Client: The target is a helix-turn-helix transcriptional regulator from Natrialbaceae.

Target sequence: MTVAETERSTSWSDLSSFQRDVLEAIAHLESSSEESYGLAIQNRLEEHYSDVNPPRLYQNLDALIADGLLERSELDGRTNSYTLTSDARELLEESVHRRAEACGLEVTSTDGGDQ

Starting binder: SLEELESLIDQYARAIRKYEKNQEYVKNFDEPDEKMSPANIAEYDHQLIREIAYYKRKIIEYLASQ

Structure prediction before any mutation:
Amino acid sequence: MTVAETERSTSWSDLSSFQRDVLEAIAHLESSSEESYGLAIQNRLEEHYSDVNPPRLYQNLDALIADGLLERSELDGRTNSYTLTSDARELLEESVHRRAEACGLEVTSTDGGDQ
Amino acid sequence: SLEELESLIDQYARAIRKYEKNQEYVKNFDEPDEKMSPANIAEYDHQLIREIAYYKRKIIEYLASQ
Repeated sequence: MTVAETERSTSWSDLSSFQRDVLEAIAHLESSSEESYGLAIQNRLEEHYSDVNPPRLYQNLDALIADGLLERSELDGRTNSYTLTSDARELLEESVHRRAEACGLEVTSTDGGDQ
Repeated sequence: SLEELESLIDQYARAIRKYEKNQEYVKNFDEPDEKMSPANIAEYDHQLIREIAYYKRKIIEYLASQ
């Protein structure tokens, strides 16, 4: 056995729908070069959810950190920022590829696919 | 445009509603080990106050520019 494939890492199927949406919301903030703090994440989620419970959001942020999918860091002014780890980015990218294949779409071409 | 003003007013009102709801959570908060820590409550409250002030200012700037 030459490689252990994330045997203690959280898989996509282990995540709740809410946790997946939290990761996606943070990815959106990062891609927009916005600071990813609790209120910002909540506002992003509320584009899809009618109401987001702040206690539940923060509980899930902590759980995702414990799973190695998020890192917490301090911003100036005593606000915490939440960023995706490389593991979280890989889970999100894999999910996109699975959905694209199911729909018959191409997300990224490895050979410069001209078709 | 009127769409921009409507969006600002909506965001201002939503921020105020969240602030009021957070005050309600603070009054009823009694499970720090599974909900929000006091530090997270304070951080969230601080961000709400800043957001309310931001959207209020944007509305005023828009109206002054008309």

Consultant: All structures and outcomes here are computational predictions about the binding interface, not measurements.

Client: What does Tyr54Lys do in the binder's second helix?

Consultant: Predicted affinity rises, and this candidate becomes the working design. Neither side chain touches the target steadily. Binder His46 gains a hydrogen bond to target Arg78, so the benefit may be indirect.

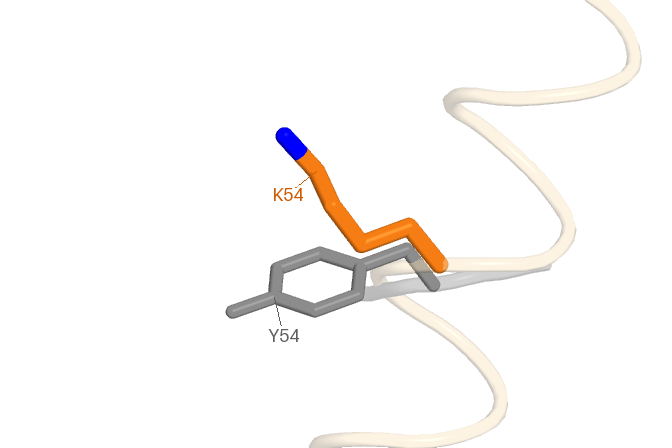
Tyr54Lys, with the old side chain gray and the new one orange; target residues, blue in the close-ups, are too distant to appear here. In every panel, a dashed line is a polar contact in that particular model; the text goes by what most predictions agree on, which may be fewer bonds.

Client: What about Lys18Tyr/Glu51Thr, one in each helix?

Consultant: The predicted effect is strongly negative, with no reliable bound arrangement. Binder Lys18 normally lies against target Gln42, hydrogen-bonds to Asn43 and forms a salt bridge with Glu46. Binder Glu51 meets target Leu39 and also bonds to Asn43. Removing both charged side chains probably dismantles this network, though their separate shares are unknown.

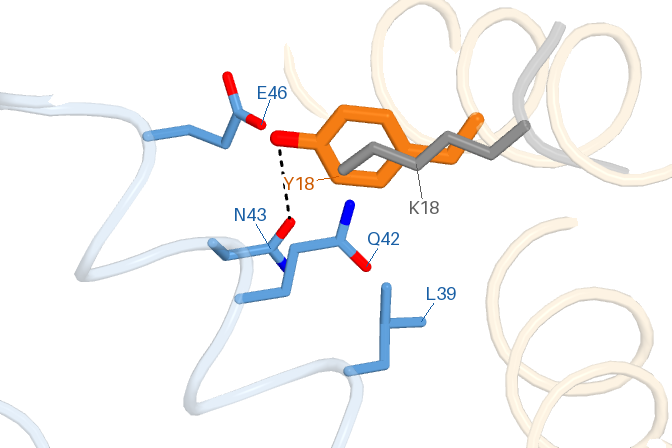
Lys18Tyr beside target Leu39, Gln42, Asn43 and Glu46.

Client: And Leu48Ile, in the second helix?

Consultant: It is expected to be a much weaker binder. Leucine rests against target Leu39, whereas isoleucine only grazes it, and binder Lys35 loses contact with target Gln59. The two isomers branch differently, so shape seems to matter beyond hydrophobicity.

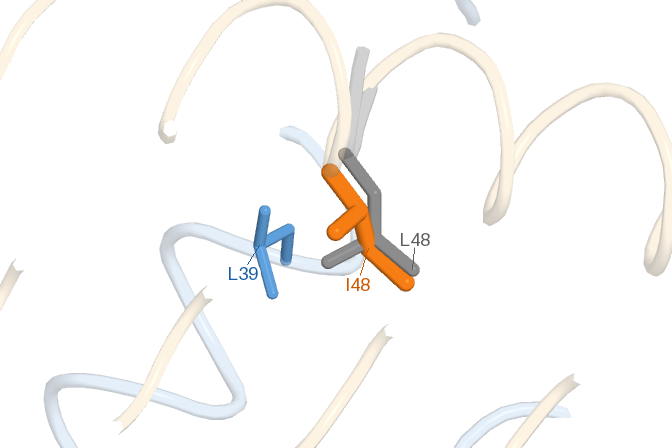
Leu48Ile with target Leu39.

Client: How does Glu34Gln/Glu43Val/Tyr44Asp fare?

Consultant: Predicted affinity falls sharply, and the binder's placement becomes uncertain. In the working design, loop residue Glu34 bonds through its backbone to target Gln59. On the second helix, Glu43 hydrogen-bonds to target Asn80, while Tyr44 nestles among target Leu39, Gln42, Pro54 and Tyr58. Swapping that ring for a small, charged aspartate looks costly, but no replacement is isolated.

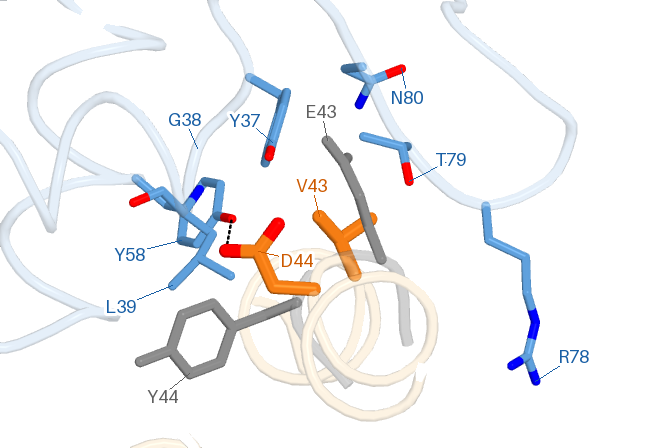
Tyr44Asp and Glu43Val near target Leu39, Tyr58, Thr79 and Asn80.

Client: What happens with Gln47Lys, on that same helix?

Consultant: The predicted effect is heavily negative, and no trustworthy complex emerges. Binder Gln47 sits against target Tyr37 and Leu39 and hydrogen-bonds to the Leu39 backbone. Lysine cannot accept a hydrogen bond, and its charge may be unwelcome in so close a fit.

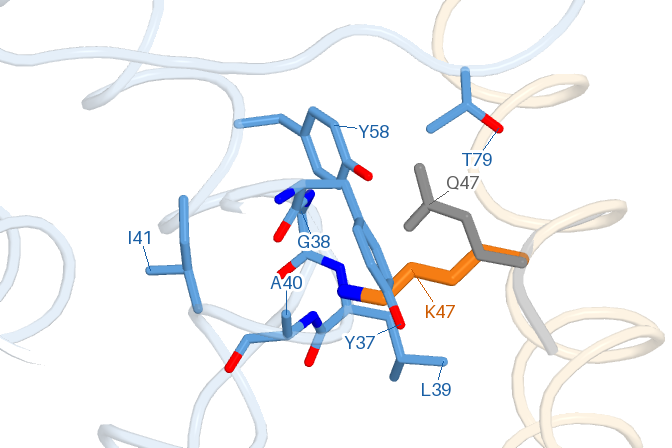
Gln47Lys laid onto the earlier design's pose, near target Tyr37, Gly38 and Leu39.

Client: What of Met36Glu, in the loop between the helices?

Consultant: Predicted affinity falls. Methionine covers target Pro54, Pro55 and Tyr58, but glutamate keeps only Pro55. A carboxylate is probably a poor partner for these largely nonpolar rings.

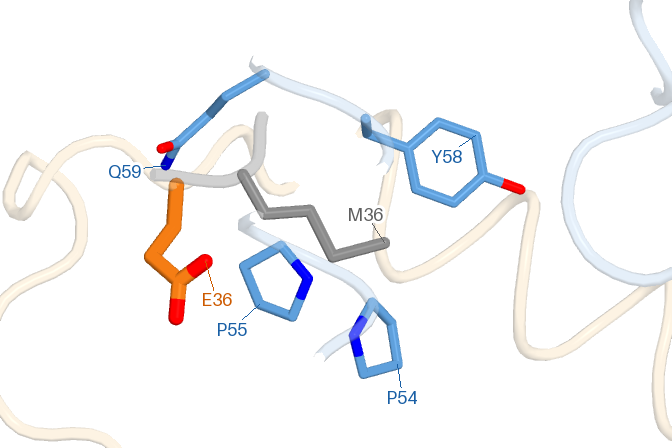
Met36Glu with target Pro54, Pro55 and Tyr58.

Client: And His46Met, in the second helix?

Consultant: Predicted affinity is essentially unchanged, so the working design keeps histidine. Methionine gives up the hydrogen bond to target Arg78 and merely brushes that residue, while binder Gln47 gains contact with target Thr79. The bond seems dispensable, or its loss is offset.

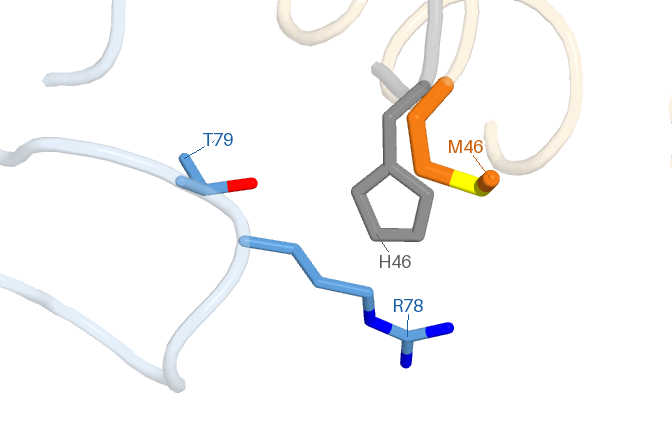
His46Met beside target Arg78 and Thr79.

Client: How about Asn40Gln, earlier in that helix?

Consultant: This is expected to be a stronger binder, and it becomes the working design. Glutamine keeps the contact with target Tyr58 and adds a hydrogen bond to Asp62, plausibly because its extra carbon extends the amide's reach. Binder Glu34 also settles against target Pro55 and Arg56, although binder Lys35 stops resting on Gln59.

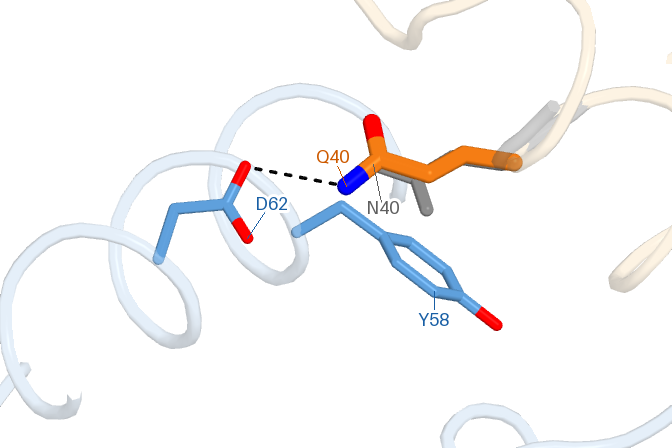
Asn40Gln with target Tyr58 and Asp62.

Client: What does Glu34Tyr/Lys35Met do to the loop?

Consultant: The predicted effect is negative. Glu34 touches target Pro55, Arg56 and Gln59, whereas tyrosine retains only Pro55. The backbone hydrogen bond from Lys35 to target Gln59 disappears with methionine, and binder Tyr25 leaves Pro55. Together, these more hydrophobic residues appear to seat the loop less well.

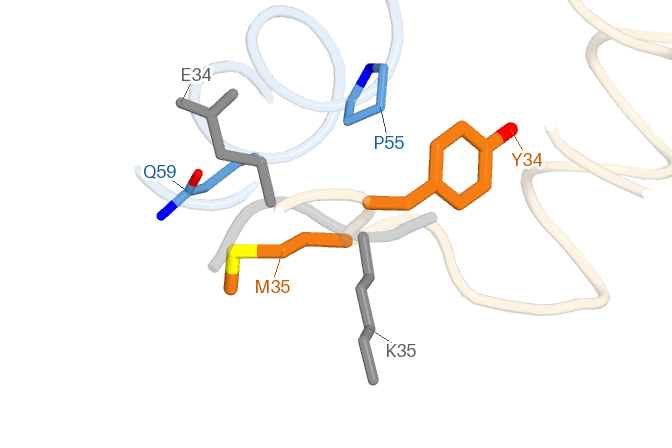
Glu34Tyr/Lys35Met near target Pro55 and Gln59, with the old binder laid onto the new pose.

Client: And Met36Asn?

Consultant: Predicted affinity drops steeply. Asparagine holds on to target Pro55 but loses Pro54 and Tyr58, and binder Glu34 loses its contacts with Pro55 and Arg56. As with glutamate, a polar group seems unable to replace methionine's hydrophobic coverage.

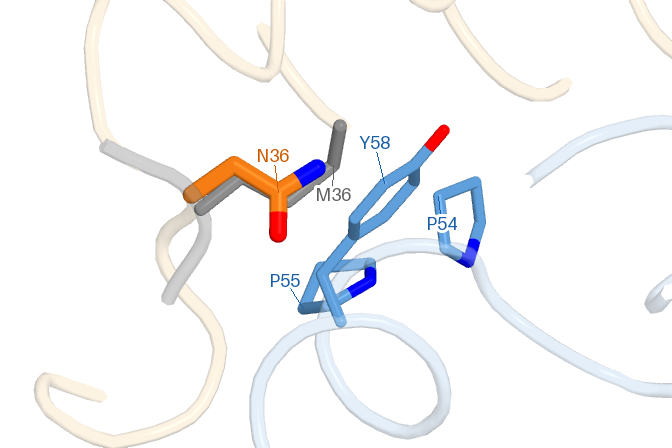
Met36Asn with target Pro54, Pro55 and Tyr58.

Client: What follows from Glu43Arg/Leu48Val?

Consultant: A far weaker binder is expected, with no dependable docking position. Binder Glu43 normally hydrogen-bonds to the side chain and backbone of target Asn80, and Leu48 contacts target Leu39. Arginine reverses the charge and cannot accept those bonds, while valine is shorter and branches like isoleucine. Either replacement could be responsible.

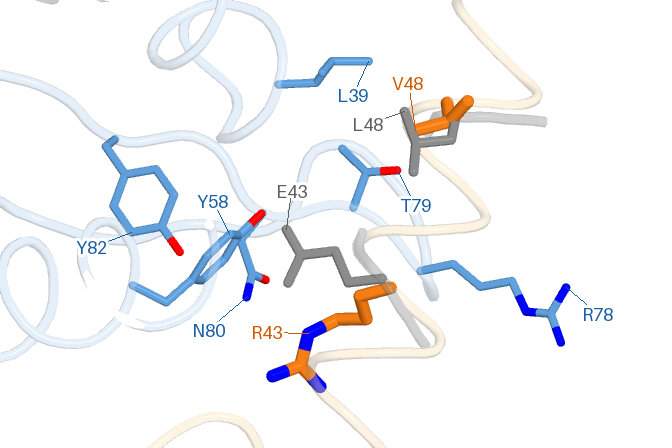
Glu43Arg/Leu48Val near target Leu39, Thr79, Asn80 and Tyr82.

Client: How does Gln11Asn/Glu20Gly/Gln47Asn compare?

Consultant: Predicted affinity rises, and all three replacements enter the working design. Positions 11 and 20, in the first helix, have no lasting target contact before or after. Asn47 preserves glutamine's contacts with target Tyr37 and Leu39 and adds a hydrogen bond to the Gly38 backbone.

Elsewhere, binder Arg14 gains a bond to target Asn43, and Lys18 one to Gln42. However, binder Glu34 leaves target Pro55 and Arg56, and Glu43 loses its bond to the Asn80 backbone. The shorter amide may fit more snugly, but the credit belongs to the combination.

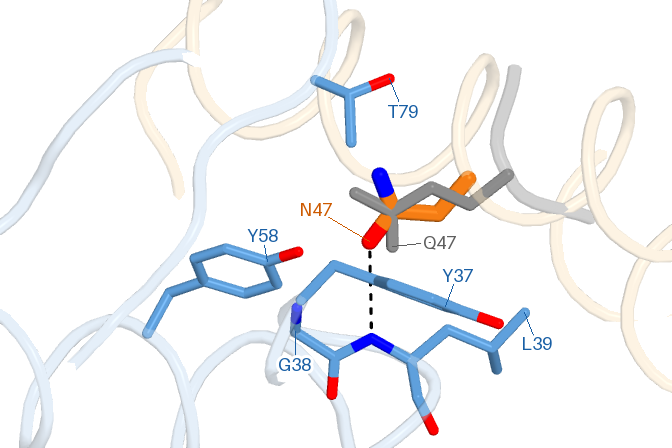
Gln47Asn beside target Tyr37, Gly38 and Leu39.

Client: What about Asp45Tyr, in the second helix?

Consultant: The predicted effect is severely negative, although neither residue contacts the target consistently. The bonds from binder Arg14 to target Asn43 and from Lys18 to Gln42 vanish. That suggests an indirect disturbance of the first helix, but the contacts do not reveal how.

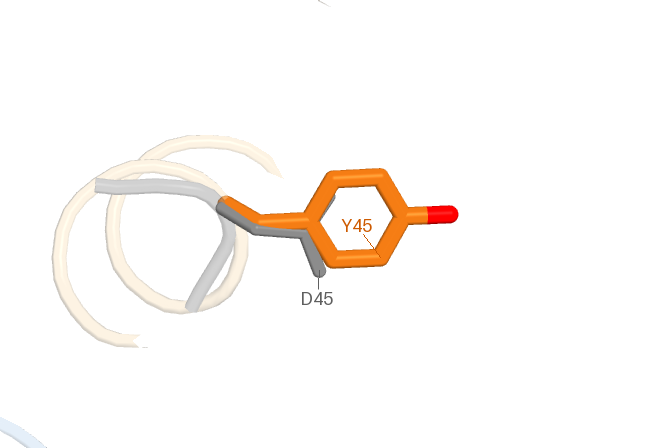
Asp45Tyr, with no target residue close enough to be drawn.

Client: And Leu48Tyr?

Consultant: Predicted affinity falls a long way. Tyrosine still meets target Leu39, yet those same Arg14 and Lys18 bonds are lost. Its bulk may shift the binder. Given the isoleucine result, this position seems to need leucine's particular shape.

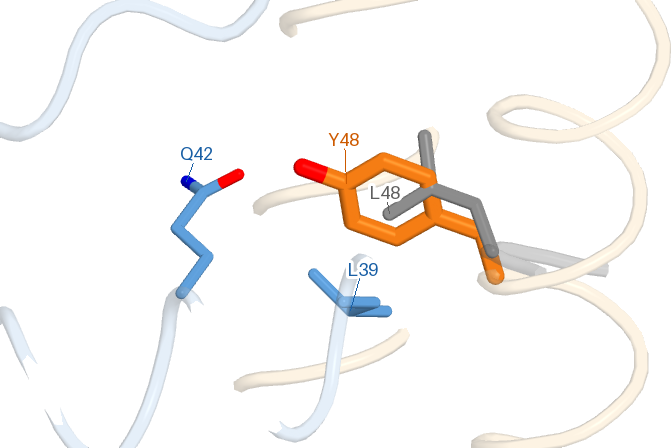
Leu48Tyr with target Leu39 and Gln42.

Client: What does Met36Leu/Asp45Tyr give?

Consultant: That candidate is expected to be a much weaker binder. Leucine retains methionine's contacts with target Pro54, Pro55 and Tyr58, and binder Arg50 gains contact with target Tyr37. But the Arg14 and Lys18 bonds disappear as they do with Asp45Tyr alone, making that replacement the likely cause.

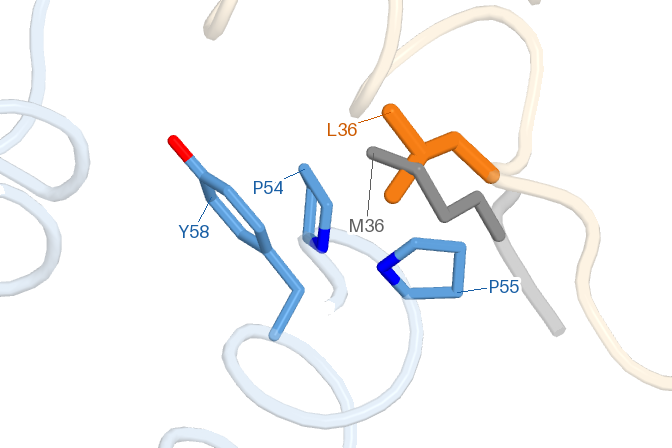
Met36Leu with target Pro54, Pro55 and Tyr58.

Client: And Pro32Ala/Met36Leu, both in the loop?

Consultant: The predicted effect is positive, so this becomes the working design. Leucine again covers target Pro54, Pro55 and Tyr58, and binder Glu34 returns to Pro55. Neither proline nor alanine at 32 touches the target steadily, though alanine could let the loop relax. Leucine appears compatible here, but the gain cannot be assigned to either replacement alone.

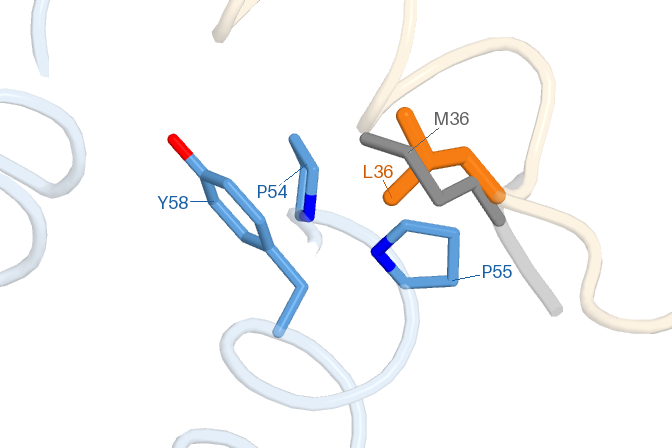
Met36Leu alongside target Pro54, Pro55 and Tyr58.

Client: Which design is best overall?

Consultant: That last candidate, carrying Gln11Asn/Glu20Gly/Pro32Ala/Met36Leu/Asn40Gln/Gln47Asn/Tyr54Lys. It is expected to be a much stronger binder than the starting design, and its interface is modelled with confidence.

Final sequence: SLEELESLIDNYARAIRKYGKNQEYVKNFDEADEKLSPAQIAEYDHNLIREIAKYKRKIIEYLASQ

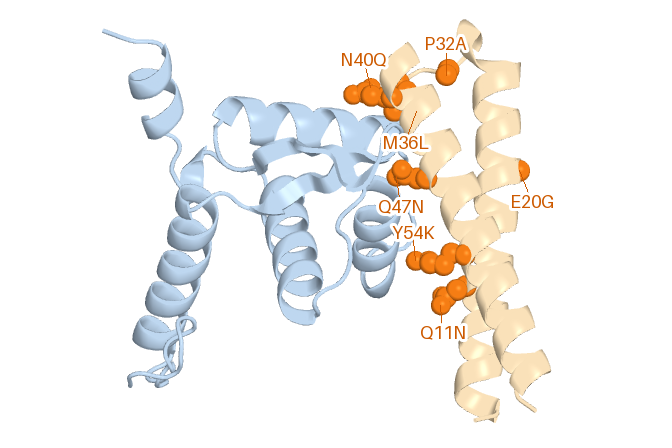
The whole final complex, with the target pale blue, the binder pale orange and side chains that differ from the start as orange spheres.

Client: So what does this target want from a binder?

Consultant: The predictions favor well-fitted nonpolar contacts bordered by polar ones. Binder position 36 suits methionine or leucine against target Pro54, Pro55 and Tyr58. Position 48 suits leucine against target Leu39, and the ring of binder Tyr44 spans both patches.

Around them, the models favor amides of suitable length: binder Gln40 reaching target Asp62, and Asn47 meeting the target backbone at Gly38 and Leu39. Binder Arg14 and Lys18 supply basic side chains for the target helix bearing Gln42, Asn43 and Glu46. Acidic binder Glu43 and Glu51 bond to target Asn80 and Asn43, respectively. Several of these positions change only in combinations or not at all, so their individual importance is less certain.

The predictions disfavor glutamate or asparagine at binder position 36, lysine at 47, isoleucine or tyrosine at 48, and the paired Glu34Tyr/Lys35Met loop change. They also disfavor tyrosine at 45, even though it makes no steady contact with the target.